Researcher: The target is a bacterial ABM domain-containing protein: MVDNCVSIHPYFVIKPGCSDQFREVCKKFISKTSSEQGCLYYGFSFAGHQAFCREGYVDADAALLHLDNVGVVIQEALQYAEIERLEIHGNADQLDILKEKVAALNPVLFTLEQGFRH

The starting binder is a nanobody: QVQLQESGGGLVQAGGSLRLSCTTSGFIDGIAMVSWFRQAPGEEREFVGAIRRSDGTTYYADSVKGRFTISRDNAKNTFYLQMNSLKTEDTAVYYCAAGGKDSPLYFLPSAYKYWGQGTQVTVSS

Co-folded model of the target and the binder:
């Protein structure tokens, strides 16, 4: 079985005094993402002033469509938080599709070699 | 090599309209994205909107959505920013930018290799 899932792993550090504003931006992310047919799961997790988005897409094209769909929201989020680390995980073929298009975000690319998805 | 030249800036009263033009020349087949940014004194450059050349899809910052419209005229190699219902907060130098890759990161200045010199828009109350 081939797993073409691409997951995006953004680690946010919320700026001092911006917790409420960042959470309002998260609602915009949810609203725009909820209609994406290629989104498998999507949610924000918090640990103090740190935040993370658990997000996965059926393939690299779906991940790129997501970034395109929420690009304006990402810009707003960066007013209230910094991205401390960004990871993108997927098999080699999927990462090859997206890597040049997302390079400006400086992601660390993790090549999926073993695993499964139900 | 691509060259960009903005025009159409000026002084306008709040509630008014302006249309900015961005004329492109040079190797235009290498342009995939065209965008508008603006910068007020003492502030960082702010994304205004972008258009994808391949299919005409447009993107707008929330602060201008519904008031500004990006369009193009392929025959003239020109992109437009129609600005309606202008507010004093819209006062800035407006820049046209072009990038060679079709990228979801249209809101980042680093996605764009070519930049115009900018045109001043001043909105008075």
């Amino acid at each position: 079985m081939v797993d073409n899932c691409v997951s995006i792993h953004p680690y946010f550090v919320i700026k001092p005094g911006c917790s409420d504003q960042f959470r309002e931006v998260c609602k915009k992310f949810i609203s725009k993402t909820s209609s994406e047919q290629g989104c498998l799961y999507y949610g924000f997790s918090f640990a103090g002033h740190q935040a993370f988005c658990r997000e996965g897409y059926v393939d690299a094209d779906a991940a790129l469509l997501h970034l395109d769909n929420v690009g304006v929201v990402i810009q707003e989020a960066l007013q209230y938080a910094e991205i401390e680390r960004l990871e993108i995980h997927g098999n080699a073929d999927q990462l090859d599709i997206l890597k040049e298009k997302v390079a400006a975000l400086n992601p660390v690319l993790f090549t999926l070699e073993q695993g499964f998805r139900h | 090599q691509v060259q960009l030249q903005e025009s159409g800036g000026g002084l306008v009263q709040a509630g008014g309209s302006l249309r900015l033009s961005c004329t492109t020349s040079g190797f235009i087949d290498g342009i995939a994205m065209v965008s508008w940014f603006r910068q007020a004194p003492g502030e960082e450059r702010e994304f205004v909107g972008a258009i994808r050349r391949s299919d005409g899809t447009t993107y707008y910052a929330d602060s201008v959505k519904g008031r500004f419209t990006i369009s193009r005229d392929n025959a003239k190699n020109t992109f437009y920013l129609q600005m309606n219902s202008l507010k004093t907060e819209d006062t800035a130098v407006y820049y046209c930018a072009a990038g060679g890759k079709d990228s979801p990161l249209y809101f980042l200045p680093s996605a764009y290799k070519y930049w115009g010199q900018g045109t001043q828009v001043t909105v008075s109350s």

Where do they meet?

Modeller: On a helical surface of the target. With each chain numbered sequentially, not by an antibody scheme, binder CDR3 covers target residues between L64 and Q75 and between E100 and L105. CDR2 reaches target D68, while framework F47 meets target Q75 and framework D62 pairs with target K28. All structures and binding effects here come from evaluating computer-built interfaces, not from measurement.

Researcher: Take Y59->N with S110->G. Binder Y59 lies against target D68 and hydrogen-bonds to it, while binder S110 grazes target A104. Would this mutant be a stronger or weaker candidate?

Modeller: Weaker than the starting design, the predictions suggest. It has no reliable placement. Losing the tyrosine's contact may matter, but the two effects cannot be separated.

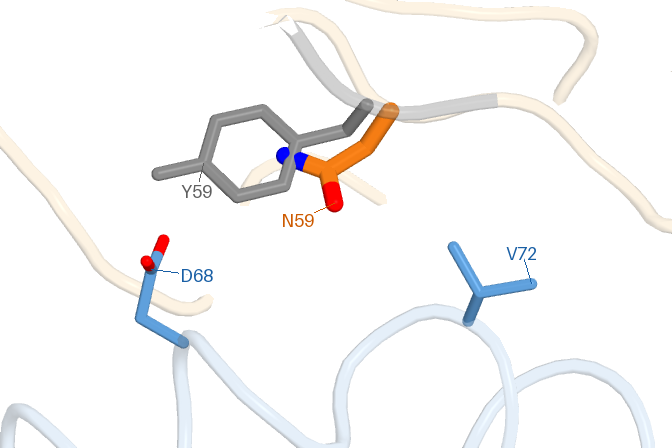
Y59->N is shown with the old side chain gray, the new one orange, and target D68 and V72 blue. Throughout, dashed lines are the polar contacts of just the one model drawn; some don't hold up in repeat predictions, and the text doesn't count them.

Researcher: Binder P104, in CDR3, nestles against target L64, L67, D68 and K101. Is P104->I likely to strengthen binding?

Modeller: No, it is predicted to weaken it greatly, and the pose becomes uncertain. Proline restricts the backbone, which may help this particular version of the loop hold its shape.

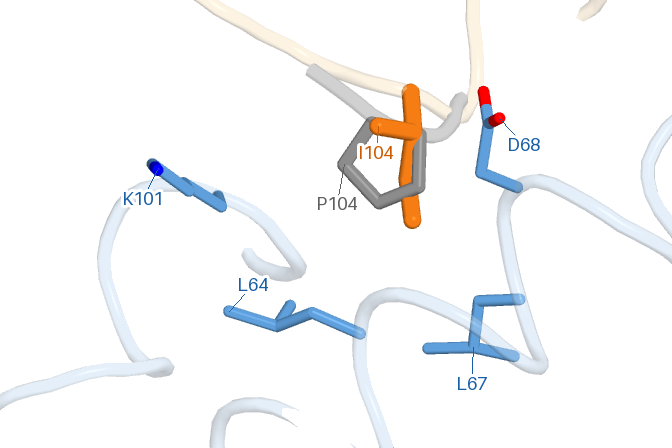
P104->I is shown with target L64, L67, D68 and K101.

Researcher: Binder Y106 rests on target D68, G71 and V72, hydrogen-bonding to the backbone of D68 and V72. Does Y106->H strengthen predicted binding?

Modeller: No, predicted binding gets weaker, with no dependable pose. Histidine is shorter and may be unable to reach those backbone atoms.

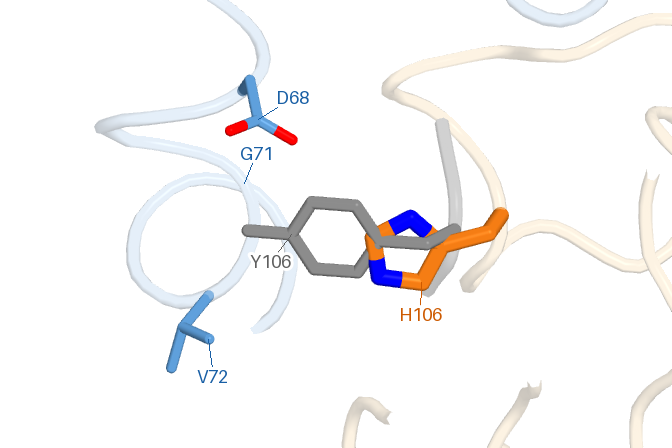
Y106->H appears beside target D68, G71 and V72.

Researcher: Does Y59->M, replacing the CDR2 tyrosine that bonds to target D68, reduce expected affinity?

Modeller: Yes, expected affinity falls sharply. The new contacts are unresolved, but methionine offers neither a flat ring nor a hydroxyl, and either could matter against that aspartate.

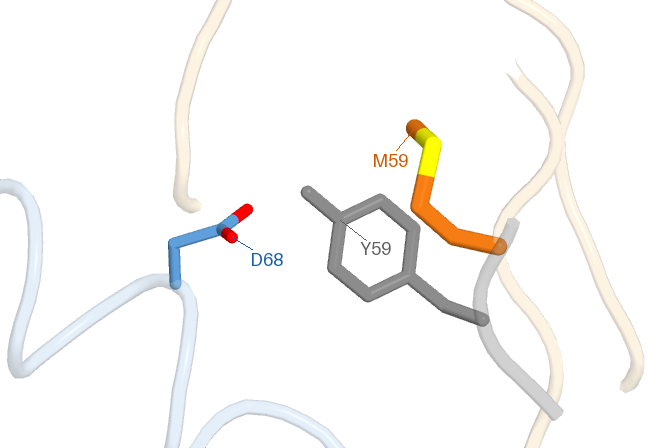
Y59->M is shown next to target D68.

Researcher: Binder R52 forms a salt bridge with target D68, and binder L105 touches target V102, A104 and L105. Is R52->F with L105->Y better, worse or the same as the incumbent?

Modeller: Much worse in the predictions, with no settled pose. Phenylalanine cannot pair with a negative charge, and tyrosine may crowd the aliphatic patch. Either could be responsible.

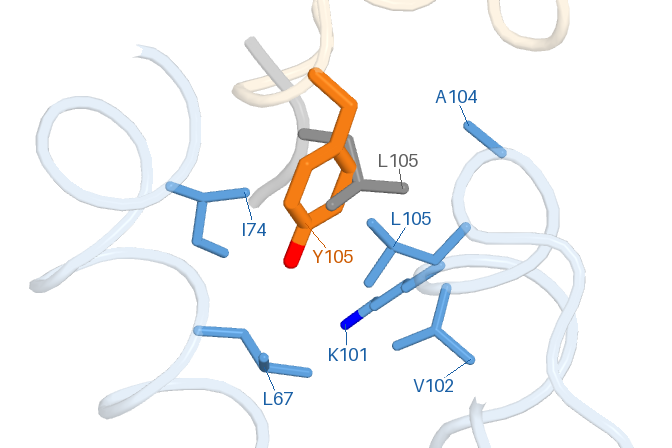
L105->Y is shown with nearby target residues, including V102, A104 and L105.

Researcher: Binder F107 sits against target G71, I74 and Q75. Would F107->Y make a stronger or weaker candidate?

Modeller: Far weaker, as modelled, and its placement is unclear. The only addition is a hydroxyl, so this spot may lack room or a partner for a polar group.

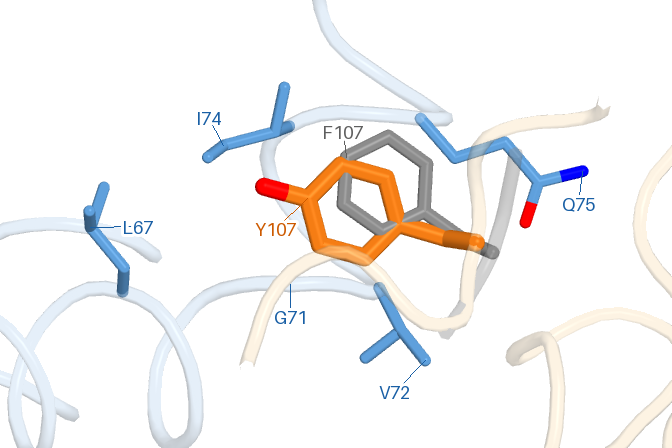
F107->Y appears among target L67, G71, V72, I74 and Q75.

Researcher: Is R52->F with L105->I likely to strengthen binding? The old residues contact target D68 and the patch around target A104, respectively.

Modeller: No, the prediction is much weaker binding, without a trustworthy pose. I suspect the missing salt bridge, although this pair alone cannot establish that.

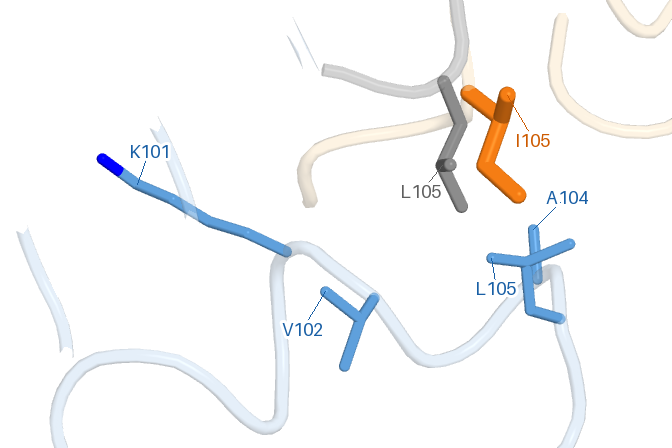
L105->I is overlaid on the earlier design's pose beside target K101, V102, A104 and L105.

Researcher: Binder P104 lies by target L64 and L67, and binder L108 touches target A104. Does P104->L with L108->Y reduce predicted affinity?

Modeller: Yes, predicted affinity drops steeply. No clear arrangement emerges. Two larger side chains might distort CDR3, but neither can be singled out.

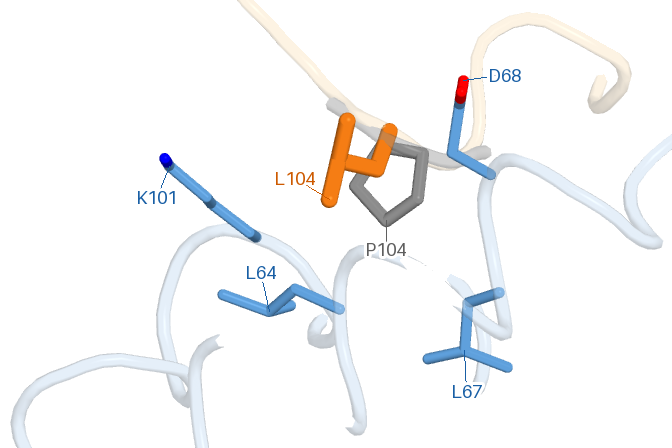
P104->L is shown with target L64, L67, D68 and K101.

Researcher: What about L105->I alone, where the leucine meets target V102, A104 and L105? Is it better, worse or the same?

Modeller: Better, by prediction, so it becomes the incumbent. Isoleucine touches target A104 and L105 and gains no partner, so the contacts don't explain the improvement. Branching nearer the backbone may steady the loop. The result also implicates R52->F in the loss when these two were combined.

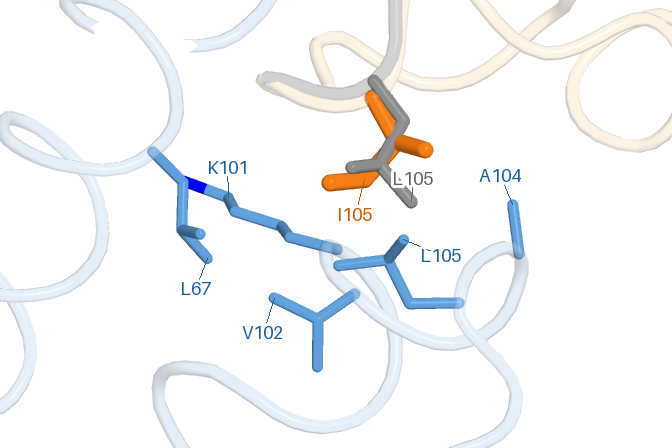
L105->I appears with target L67, K101, V102, A104 and L105.

Researcher: In this incumbent, binder Y106 still lies over target G71 and bonds to the neighbouring backbone. Would Y106->H be a stronger or weaker candidate here?

Modeller: Far weaker, it appears from the predictions, again without a reliable pose. Losses in both backgrounds suggest that tyrosine's reach and hydroxyl suit this helix.

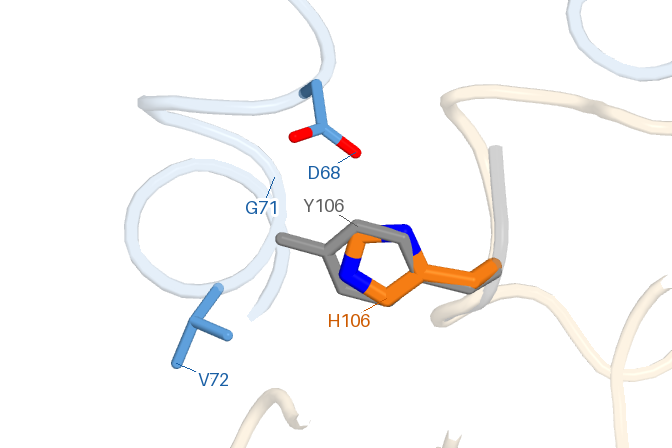
Y106->H is shown against target D68, G71 and V72.

Researcher: Binder K101 now only brushes target E100, as binder S110 does target A104. Is K101->Y with S110->Y likely to strengthen binding?

Modeller: No, it is expected to weaken it severely, and the contacts are uncertain. Added bulk, or the loss of a positive charge near the glutamate, could be responsible.

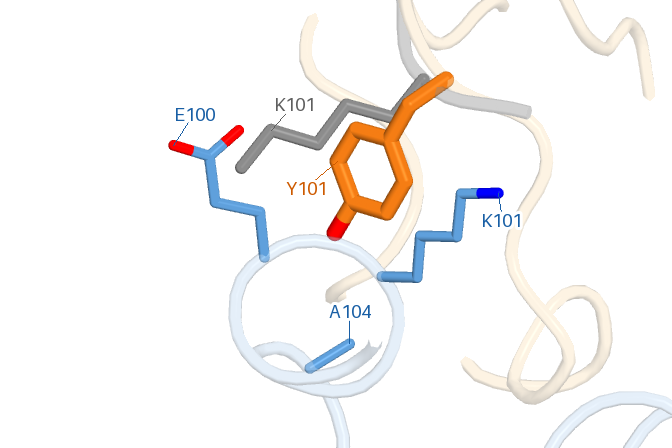
K101->Y is superimposed on the earlier design's pose near target E100, K101 and A104.

Researcher: Binder G99 has no lasting target contact, while P104 meets target L64, L67, D68 and K101. Does G99->L with P104->R strengthen modelled binding?

Modeller: Yes, modelled binding strengthens greatly, and both replacements join the incumbent. Binder R104 forms a salt bridge with target D68, rests against target L64 and K101, and shares a backbone hydrogen bond with the latter. Binder L99 makes no steady contact, though it might shape CDR3, so the credit cannot be divided.

The surroundings shift too. Binder F47 gains target V72, while binder K65 and D102 approach like charges on target K32 and E100. Binder Y59 and S103 lose their hydrogen bonds to the target, and binder F107 leaves target Q75.

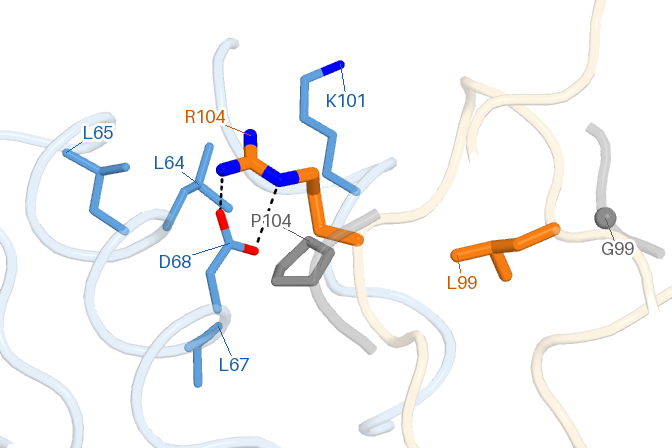
P104->R and G99->L are shown with target L64, L65, L67, D68 and K101.

Researcher: Binder Y59 still leans on target D68, and binder I105 now touches target V102, A104 and L105. Is Y59->T with I105->L better, worse or the same as the incumbent?

Modeller: Much worse, as computed. Threonine only skims target V72, while leucine keeps the same partners as isoleucine. Binder L108 gains target A104 and L105, and binder F107 loses its contact with target L105. Earlier single replacements suggest that both changes could contribute.

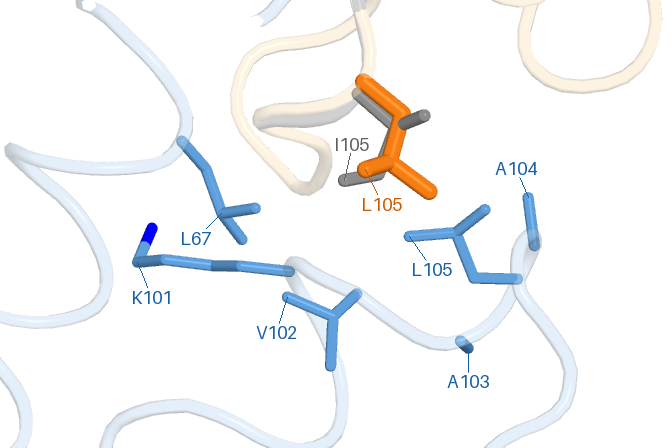
I105->L appears with target residues including V102, A103, A104 and L105.

Researcher: The incumbent's F107 fits against target G71, I74 and L105. Would F107->H be a stronger or weaker candidate?

Modeller: Far weaker in the predictions, with no convincing placement. Like tyrosine, histidine brings polar atoms to a greasy surface, which probably prefers a nonpolar ring.

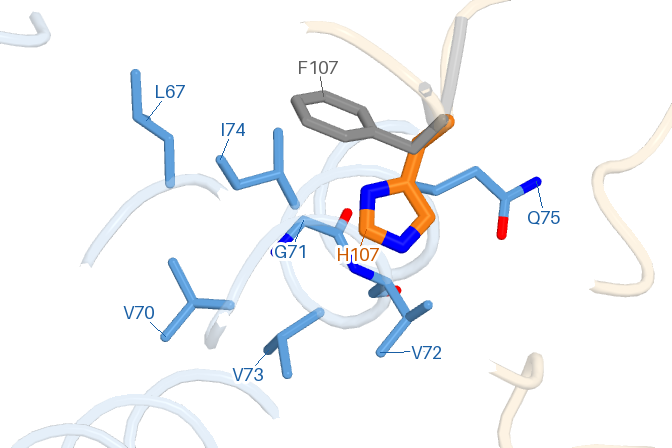
F107->H is overlaid on the earlier design's pose near target residues including G71, I74 and Q75.

Researcher: Binder A32, in CDR1, has no consistent target contact. Is A32->N likely to strengthen binding?

Modeller: No, it is predicted to be about neutral, so the incumbent keeps alanine. Asparagine does not engage the target either, which probably explains why little changes.

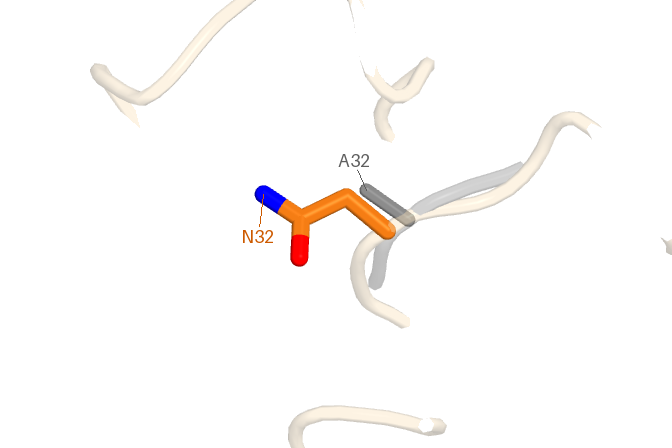
A32->N is shown with no target residue near enough to draw.

Researcher: Binder R52 pairs with target D68, and binder F107 covers target G71, I74 and L105. Does R52->Q with F107->L strengthen predicted binding?

Modeller: No, predicted binding gets much weaker, and the pose is unresolved. Glutamine lacks the charge and leucine lacks the broad ring, so either loss could count.

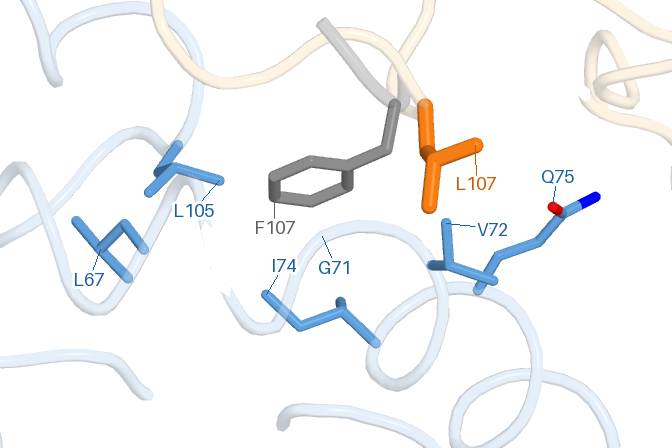
F107->L appears among target L67, G71, V72, I74, Q75 and L105.

Researcher: Binder Y59 rests on target D68, and binder A111 just reaches target A104. Does Y59->I with A111->I reduce expected affinity?

Modeller: Yes, expected affinity falls a long way, with no secure pose. That fits the other mutants lacking Y59, though extra bulk at binder position 111 may contribute.

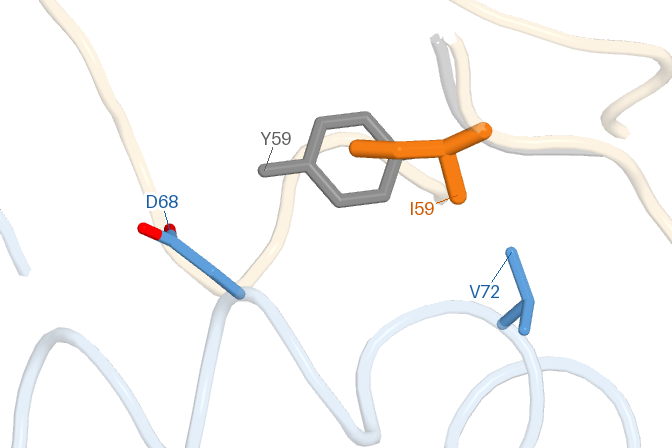
Y59->I is superimposed on the earlier design's pose beside target D68 and V72.

Researcher: Binder R53, in CDR2, has no stable target contact. Binder R104 pairs with target D68 and touches target L64 and K101. Is R53->L with R104->I better, worse or the same as the incumbent?

Modeller: Better, by prediction, and both are kept. Binder I104 gives up the salt bridge but adds target L67, retaining target L64, K101 and the backbone hydrogen bond. Binder Y59 regains its hydrogen bond to target D68, and binder K65 no longer sits close to target K32. Binder L53 makes no steady contact.

Isoleucine plausibly suits the two target leucines, yet it fared very poorly here in the starting design. Its value seems to depend on the other replacements, and R53->L may contribute indirectly.

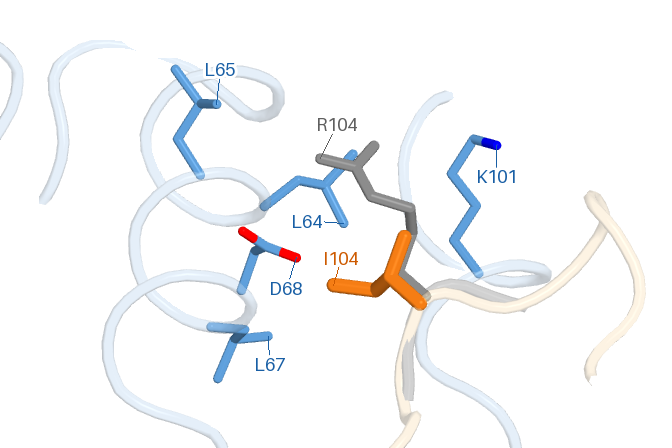
R104->I is shown with target L64, L65, L67, D68 and K101.

Researcher: Which design is best overall?

Modeller: The one carrying R53->L, G99->L, P104->I and L105->I. It has a confidently modelled interface and is predicted to bind far better than the start: QVQLQESGGGLVQAGGSLRLSCTTSGFIDGIAMVSWFRQAPGEEREFVGAIRLSDGTTYYADSVKGRFTISRDNAKNTFYLQMNSLKTEDTAVYYCAALGKDSIIYFLPSAYKYWGQGTQVTVSS

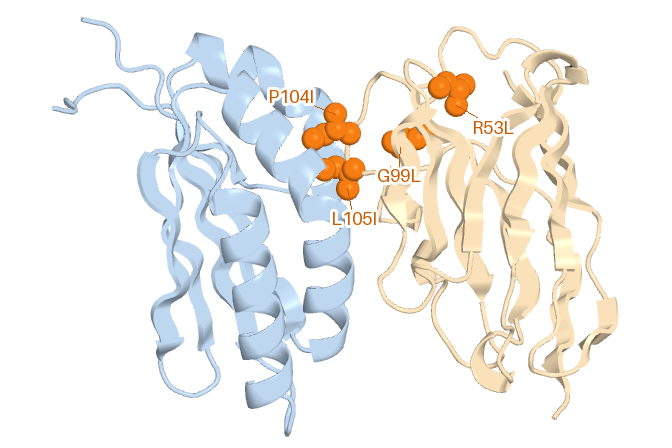
The whole complex shows the target in pale blue and the binder in pale orange, with side chains that differ from the start as orange spheres.

Researcher: What does this target want from a binder?

Modeller: The predictions favor a hydrophobic stretch of CDR3 laid against the helices. Binder I104 meets target L64 and L67, and binder I105, preferred over leucine, covers target V102, A104 and L105. Binder position 106 favors a tyrosine that can bond to the helix backbone, and 107 a nonpolar phenylalanine against target G71 and I74. Position 104 depends on context, with proline, arginine and isoleucine each serving in some background.

Beside that patch, the predictions favor holding target D68 with a positive charge at binder position 52 and a tyrosine at 59. Framework F47 adds contact with target V72 and Q75, and framework D62 a salt bridge to target K28, though neither is varied here.

They argue against removing binder R52 or Y59, shortening Y106 to histidine, or putting a polar ring at 107. New tyrosines at binder positions 101, 105, 108 and 110 also accompany large predicted losses, but only in paired replacements, so that warning is less certain.